# Nanobody mutations against ribosomal protein mL53

The target is large ribosomal subunit protein mL53 from Clupeocephala.

Target sequence: MAASRGAVVLKTVKKIIVQFCPFESNVRSTREFLIVVGSEKARATNMNCEVITEVKHDRSEPTIDITFLDGERLLMKGSKLTTQELLSALQTRCSAKDPQAKAGDKK

Starting nanobody, numbered sequentially: QLQLVESGGGLVQAGGSLRLSCTASGSTSLMGWFRQGPGKEREFVASIDIYTGKTYYVDSVKGRFTISRDNAKNTLYLQMNSLKSEDTAVYYCAAIASDGLLTDAHWGKGTRVTVSS

Here is the predicted structure of the unmutated complex.
């Protein structure tokens, strides 16, 4: 599965909290991740999924904290991961939890 | 390429006021001010979220500095009151472009503020 630039499916996601210092240099992948999951296409896949951005100015490392509908939590530290790695981590877990994805889409 | 042009710096006596301005050449989602004093690292001063209007300040300037924006003029302001010698610095405008996808923060060239005692 290539990392999607356009849309992800948030059907199985309850909440995504993104914390970062937007003026620091280590936040590009976190900002790009936020744009994808906050896009109209992604939001349309689950209108009830909260996507929350918390802007900080204390030079703390960026974090992405995802709560799935089944209660699983995924915490990612964005300073060390590419956009593709962040999106793949989310999409892999979403695919594993989505009965429709298991029902015979490509591989 | 987003460009930021600061103005309004100068020499002022302690207790005085200055207003800094920063005009952006394109759409922004977040704008702010940083400053760098002699021999010091650049530090955060204030920022404003362009869409929500939420503001952020470093503790040392709360109650003395006010950040604001004129959306029609695409211009960011920093009203600095009750200035202290510790406020002496080069002040930099910073912004995140609205499209946000490909670049780090954009920075102006800075405007100097000197507060004399």
């Amino acid at each position: 599965m290539a990392a999607s630039r356009g849309a992800v499916v948030l059907k199985t996601v309850k909440k995504i909290i993104v914390q970062f210092c937007p003026f620091e240099s280590n936040v590009r992948s976190t900002r790009e991740f936020l744009i994808v999951v906050g896009s109209e296409k992604a939001r349309a896949t689950n209108m009830n999924c909260e996507v929350i951005t918390e802007v900080k100015h204390d030079r703390s490392e960026p974090t992405i904290d995802i709560t799935f509908l089944d209660g699983e939590r995924l915490l990612m530290k964005g300073s060390k991961l590419t956009t593709q790695e962040l999106l793949s981590a989310l999409q892999t877990r979403c695919s594993a939890k989505d009965p429709q994805a298991k029902a015979g889409d490509k591989k | 390429q987003l460009q930021l042009v600061e103005s309004g710096g100068g020499l002022v006596q302690a207790g005085g006021s200055l207003r800094l301005s920063c005009t952006a050449s394109g759409s922004t989602s977040l704008m702010g001010w940083f400053r760098q004093g002699p021999g010091k690292e650049r530090e955060f001063v204030a920022s404003i979220d362009i869409y929500t209007g939420k503001t952020y300040y470093v503790d040392s300037v709360k109650g003395r500095f006010t950040i604001s924006r004129d959306n029609a003029k695409n211009t960011l302001y920093l009203q600095m009151n009750s200035l202290k010698s510790e406020d002496t610095a080069v002040y930099y405008c910073a912004a995140i472009a609205s499209d946000g996808l490909l670049t780090d923060a954009h920075w102006g060239k800075g405007t100097r503020v000197t507060v004399s005692s």

All structures and binding outcomes here come from computational prediction and have not been measured.

## S47I and G100E

How does the starting binder fare with S47I and G100E?

Prediction: A large loss. The binder's Ser47 originally hydrogen-bonds to target His57, while its Gly100 has no lasting contact. The variant cannot be placed reliably on the target. Isoleucine lacks the hydroxyl for that bond, but either mutation could be responsible.

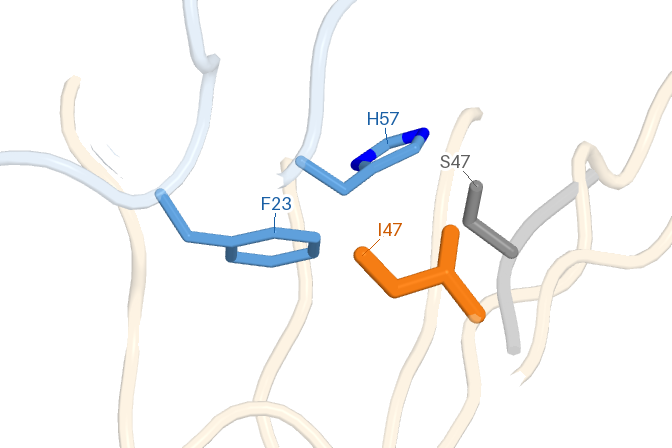
S47I near target Phe23 and His57, with the old side chain gray, the new one orange and target residues blue. In every panel, a dashed line is a polar contact in that particular model; the text goes by what most predictions agree on, which may be fewer bonds.

## A94Y

What does A94Y do to the starting binder?

Prediction: The modelled interface deteriorates sharply. The binder's Ala94 rests against target Phe23, and with tyrosine no dependable binding arrangement emerges. A space suited to a methyl group probably cannot hold a ring.

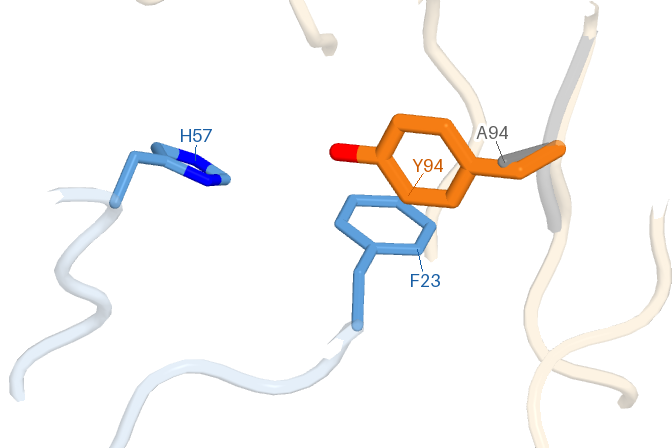
A94Y overlaid on the earlier pose, with target Phe23 and His57.

## I96D

What follows from a negative charge introduced by I96D?

Prediction: The design comes out behind. The binder's Ile96 lies against target Pro22 and Phe23, whereas Asp96 forms a salt bridge with target Arg31. Binder Asp104 gains another with target Arg28, but binder Thr103 loses its backbone hydrogen bond to Arg31. The charge pairs apparently do not repay the lost nonpolar packing and hydrogen bond.

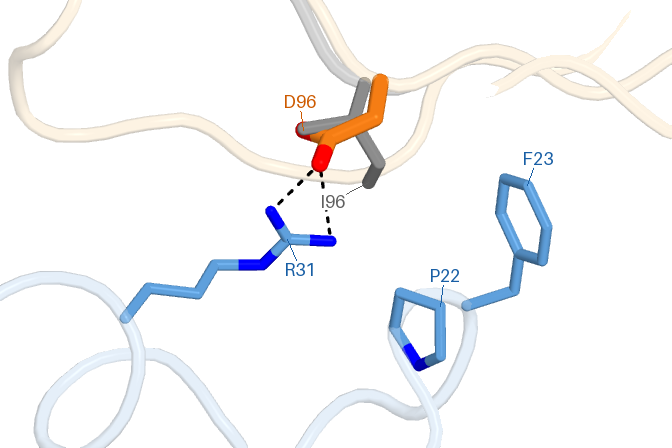
I96D with target Pro22, Phe23 and Arg31.

## G32F and G100S

How does replacing two glycines, through G32F and G100S, turn out?

Prediction: It falls far behind the start. Binder Gly32 only grazes target Phe23, binder Gly100 has no regular partner, and the variant's placement is uncertain. A ring at position 32 may crowd Phe23, though that mutation is not tested alone.

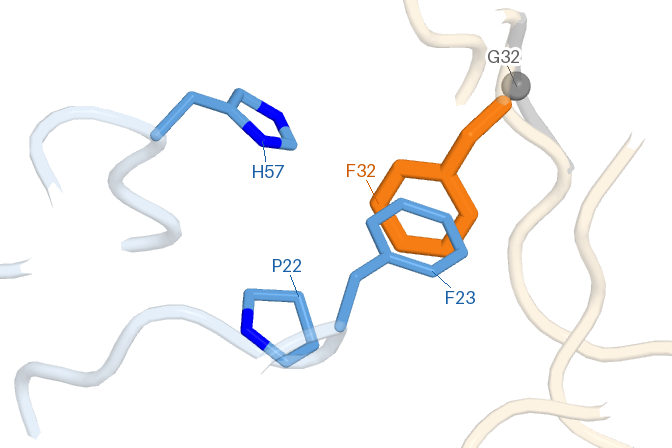
G32F overlaid on the earlier pose, with target Pro22, Phe23 and His57.

## G100P

What happens with G100P?

Prediction: The modelled interface improves. Unlike the glycine, binder Pro100 brushes target Ile35, and binder Ile96 gains packing against target Arg31. Proline restricts the backbone, so it may steady the loop in a useful shape. This becomes the working design.

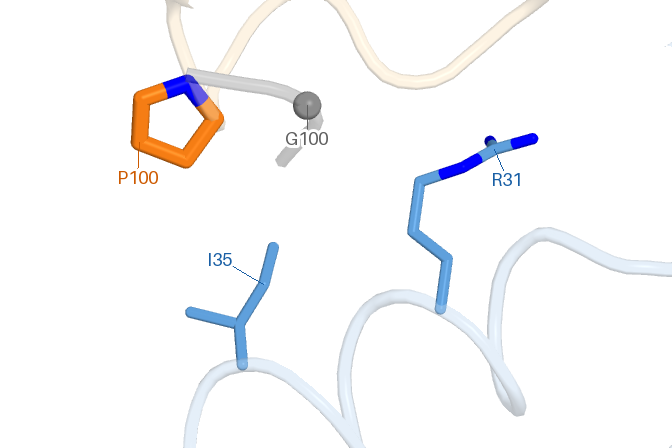
G100P with target Arg31 and Ile35.

## A94F and T103W

How does the working design respond to A94F and T103W?

Prediction: With a large loss. Beforehand, binder Ala94 meets target Phe23, and binder Thr103 makes a backbone hydrogen bond to target Arg31. Afterward, no convincing complex forms in the model. As with A94Y, crowding at position 94 is plausible, and the tryptophan may add to it.

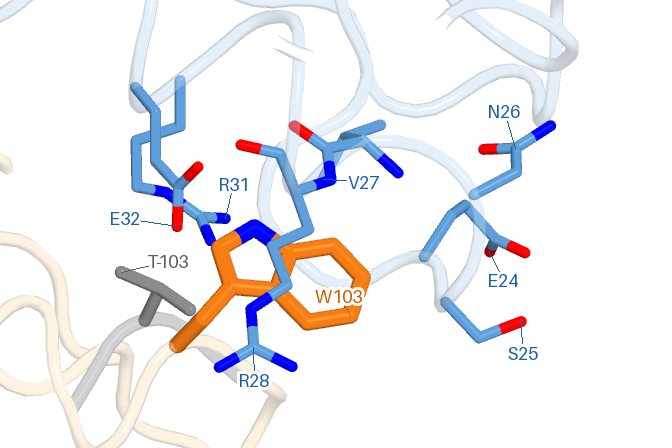
T103W overlaid on the earlier pose, with target residues including Ser25, Arg28 and Arg31.

## S29A

What comes of removing a hydroxyl with S29A?

Prediction: Essentially no change. Neither serine nor alanine at binder position 29 keeps contact with the target, so the hydroxyl seems dispensable. The mutation is not carried forward.

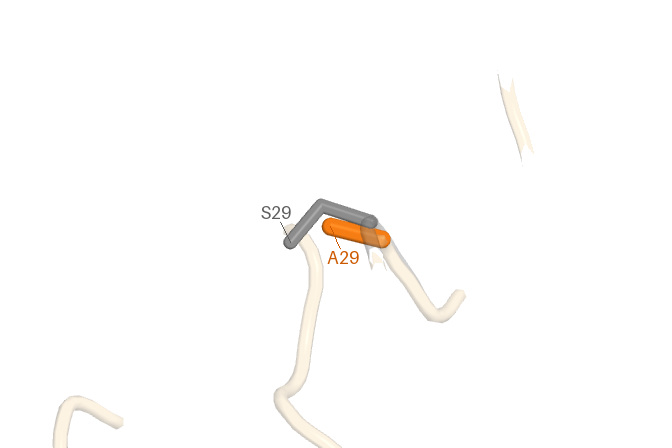
S29A, with no target residue close enough to draw.

## Y51G

What comes of removing a ring with Y51G?

Prediction: The two designs come out about level. Binder Tyr51 has no sustained contact with the target, nor does its replacement, which probably explains why so large a side chain can go. The working design keeps Tyr51.

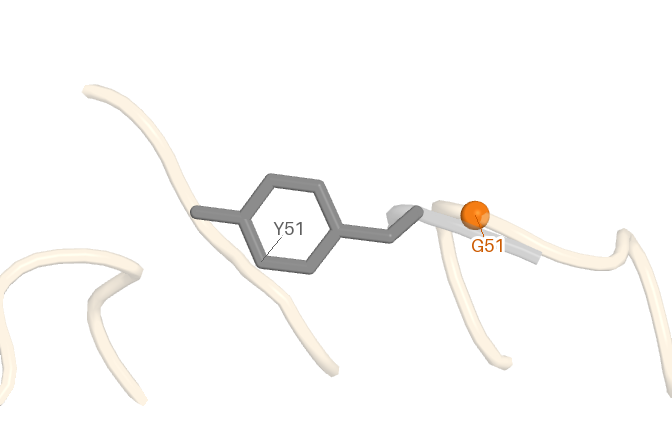
Y51G, with no target residue near enough to show.

## L30Y and I96V

Where does combining L30Y with I96V leave the design?

Prediction: It comes out ahead. Binder Leu30 covers target Pro22 and Phe23; Tyr30 keeps both and extends to target Phe20 and Val55. At binder position 96, valine packs against Pro22 and Phe23, where isoleucine meets Phe23 and target Arg31. Binder Ser47 adds packing with target Phe23 and His57, and binder Thr103 with target Arg28.

The broad ring seems suited to this nonpolar patch, and valine preserves the hydrophobic character that aspartate lacks. Their separate shares are unknown, and both join the working design.

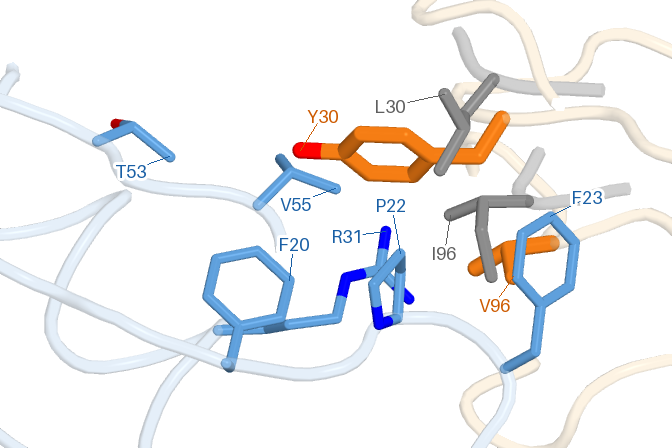
L30Y and I96V with target Phe20, Pro22, Phe23, Arg31, Thr53 and Val55.

## A94F and V96Y

What is the effect of A94F together with V96Y?

Prediction: A large loss. The binder's Ala94 and Val96 both touch target Phe23, with Val96 also reaching target Pro22. With two rings in their place, the model finds no trustworthy fit. They may occupy the room Phe23 needs.

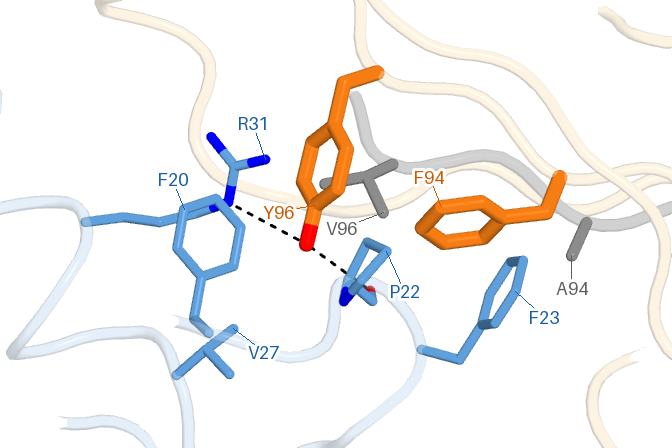
V96Y and A94F with target residues including Pro22, Phe23 and Arg31.

## L101S and D104P

How do the loop mutations L101S and D104P fare?

Prediction: The pair brings a gain. Binder Leu101 has no persistent contact, while Ser101 lightly touches target Arg28 and Glu32. Binder Pro104 settles against target Ser25, which Asp104 only skims. Binder Pro100 now also packs against target Arg31, Glu32 and Ile35. A stiffer loop with one less exposed hydrophobic side chain may sit better along this target helix, though neither mutation can be credited alone. Both are kept.

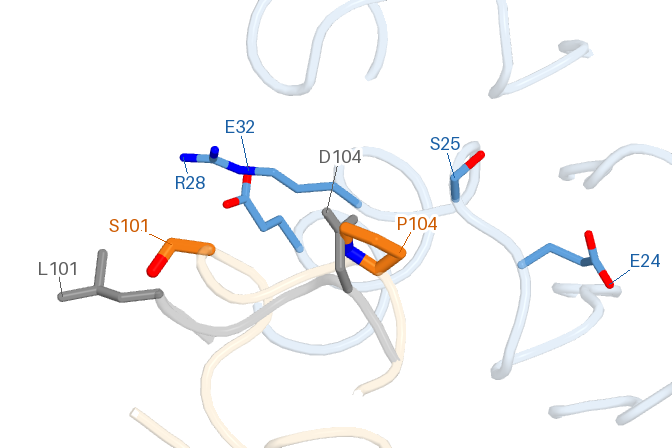
D104P and L101S with target Glu24, Ser25, Arg28 and Glu32.

## V96W

What does V96W do on its own?

Prediction: The modelled interface deteriorates greatly. Binder Val96 fits against target Pro22 and Phe23, but the tryptophan variant has no reliable placement. Together with I96D, this suggests that the position needs a side chain both nonpolar and compact.

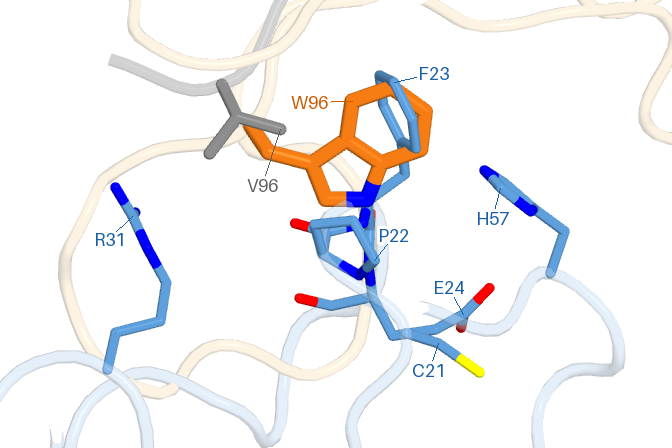
V96W overlaid on the earlier pose, with target residues including Pro22, Phe23 and Arg31.

## D99H and P100N

How does a design carrying D99H and P100N compare?

Prediction: It comes out far behind. Binder Asp99 grazes target Arg31, and His99 only adds a light touch on target Ile35. Binder Asn100 loses the proline's packing against target Arg31, Glu32 and Ile35. Binder Thr103 also loses its packing with target Ser25 and Arg28 and its hydrogen bond to Arg31. Removing the proline may unsettle the whole loop, although the histidine could contribute.

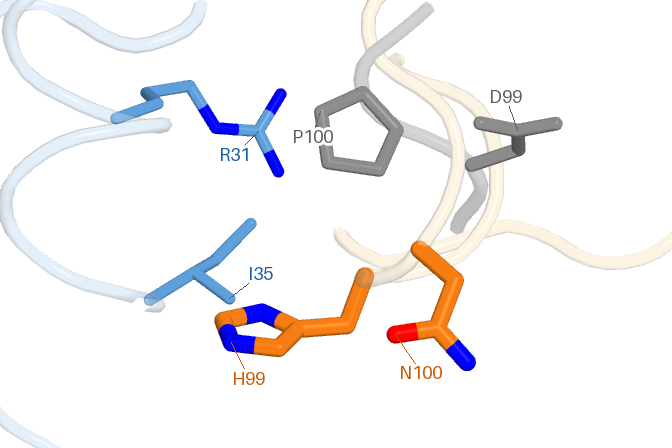
P100N and D99H with target Arg31 and Ile35, the old binder overlaid on the new pose.

## P104Q

What results from P104Q?

Prediction: A loss. Binder Gln104 still lies against target Ser25, as the proline does, but its neighbor Thr103 gives up packing with Ser25 and the hydrogen bond to target Arg31. The proline's value may lie in positioning that neighbor.

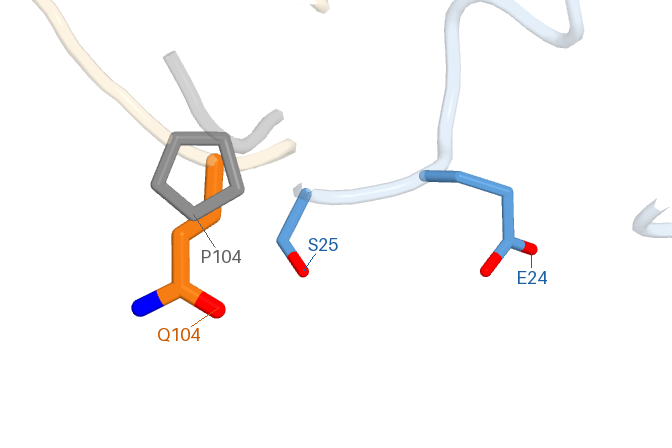
P104Q with target Glu24 and Ser25.

## Y30R and P104G

What happens when Y30R accompanies P104G?

Prediction: The modelled interface deteriorates. Binder Arg30 retains the tyrosine's contacts with target Pro22 and Val55 but misses Phe20 and Phe23. Binder Gly104 trades packing against target Ser25 for glancing contact with Phe23, Glu24 and Ser25. Binder Thr103 loses the same contacts as with P104Q. Both poorer aromatic packing and a looser loop may matter.

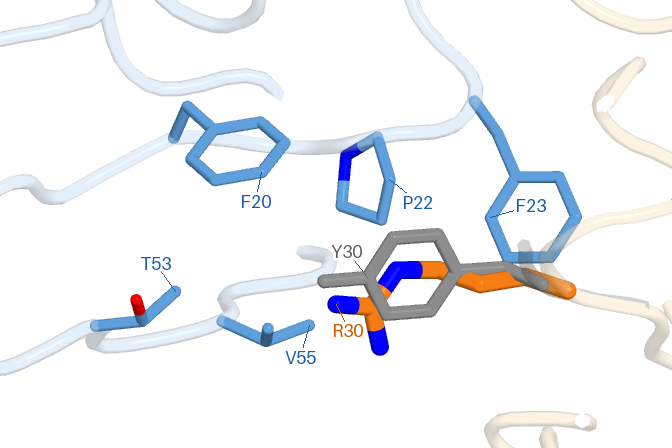
Y30R with target Phe20, Pro22, Phe23, Thr53 and Val55.

## Y30A and Y56I

How does replacing two tyrosines, through Y30A and Y56I, affect the design?

Prediction: The loss is large. Binder Ala30 keeps only a faint touch on target Phe23 out of the tyrosine's broad coverage. Binder Ile56 meets target Val55 and His57 just as Tyr56 does, and binder Ser29 gains a hydrogen bond to target Arg31. The contacts point toward position 30 as the main cost, without ruling out Y56I.

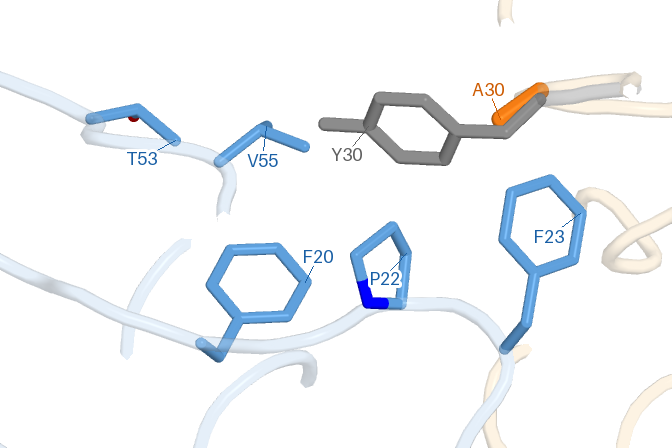
Y30A with target Phe20, Pro22, Phe23, Thr53 and Val55.

## L30Y, I96V, G100P, L101S and D104P together

The best design carries these five mutations. It comes out far ahead of the start in the prediction, and its interface is modelled with confidence.

Final sequence: QLQLVESGGGLVQAGGSLRLSCTASGSTSYMGWFRQGPGKEREFVASIDIYTGKTYYVDSVKGRFTISRDNAKNTLYLQMNSLKSEDTAVYYCAAVASDPSLTPAHWGKGTRVTVSS

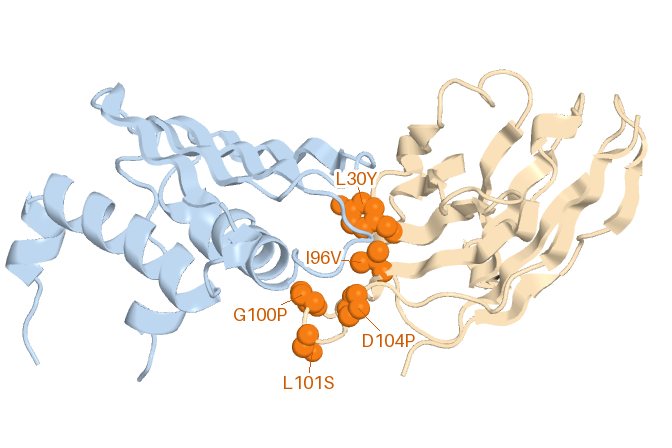
The final complex, with the target pale blue, the binder pale orange and side chains that differ from the start as orange spheres.

## What this target wants from a binder

The predictions favor a largely nonpolar cradle for target Phe23, formed by binder Tyr30, Phe34, Ser47, Ala94, Val96 and Ala105. Size appears to matter by position: a broad aromatic at 30, which also reaches target Phe20, Pro22 and Val55, a small side chain at 94, and a compact hydrophobic one at 96. Nearby, binder Phe44, Ser47 and Tyr56 surround target His57, with the serine supplying a hydrogen bond, though none of these is tested alone.

In the binder's long loop, the predictions favor proline at 100, against the target helix, and at 104, against target Ser25. Between them, Ser101 accompanies a predicted gain, and Thr103 joins the backbone of binder Ala97 in hydrogen-bonding to target Arg31.

They disfavor rings at binder positions 94 and 96, aspartate at 96, and designs that give up Tyr30 or either loop proline. S47I, G32F and T103W also warrant caution, although each appears only alongside another mutation.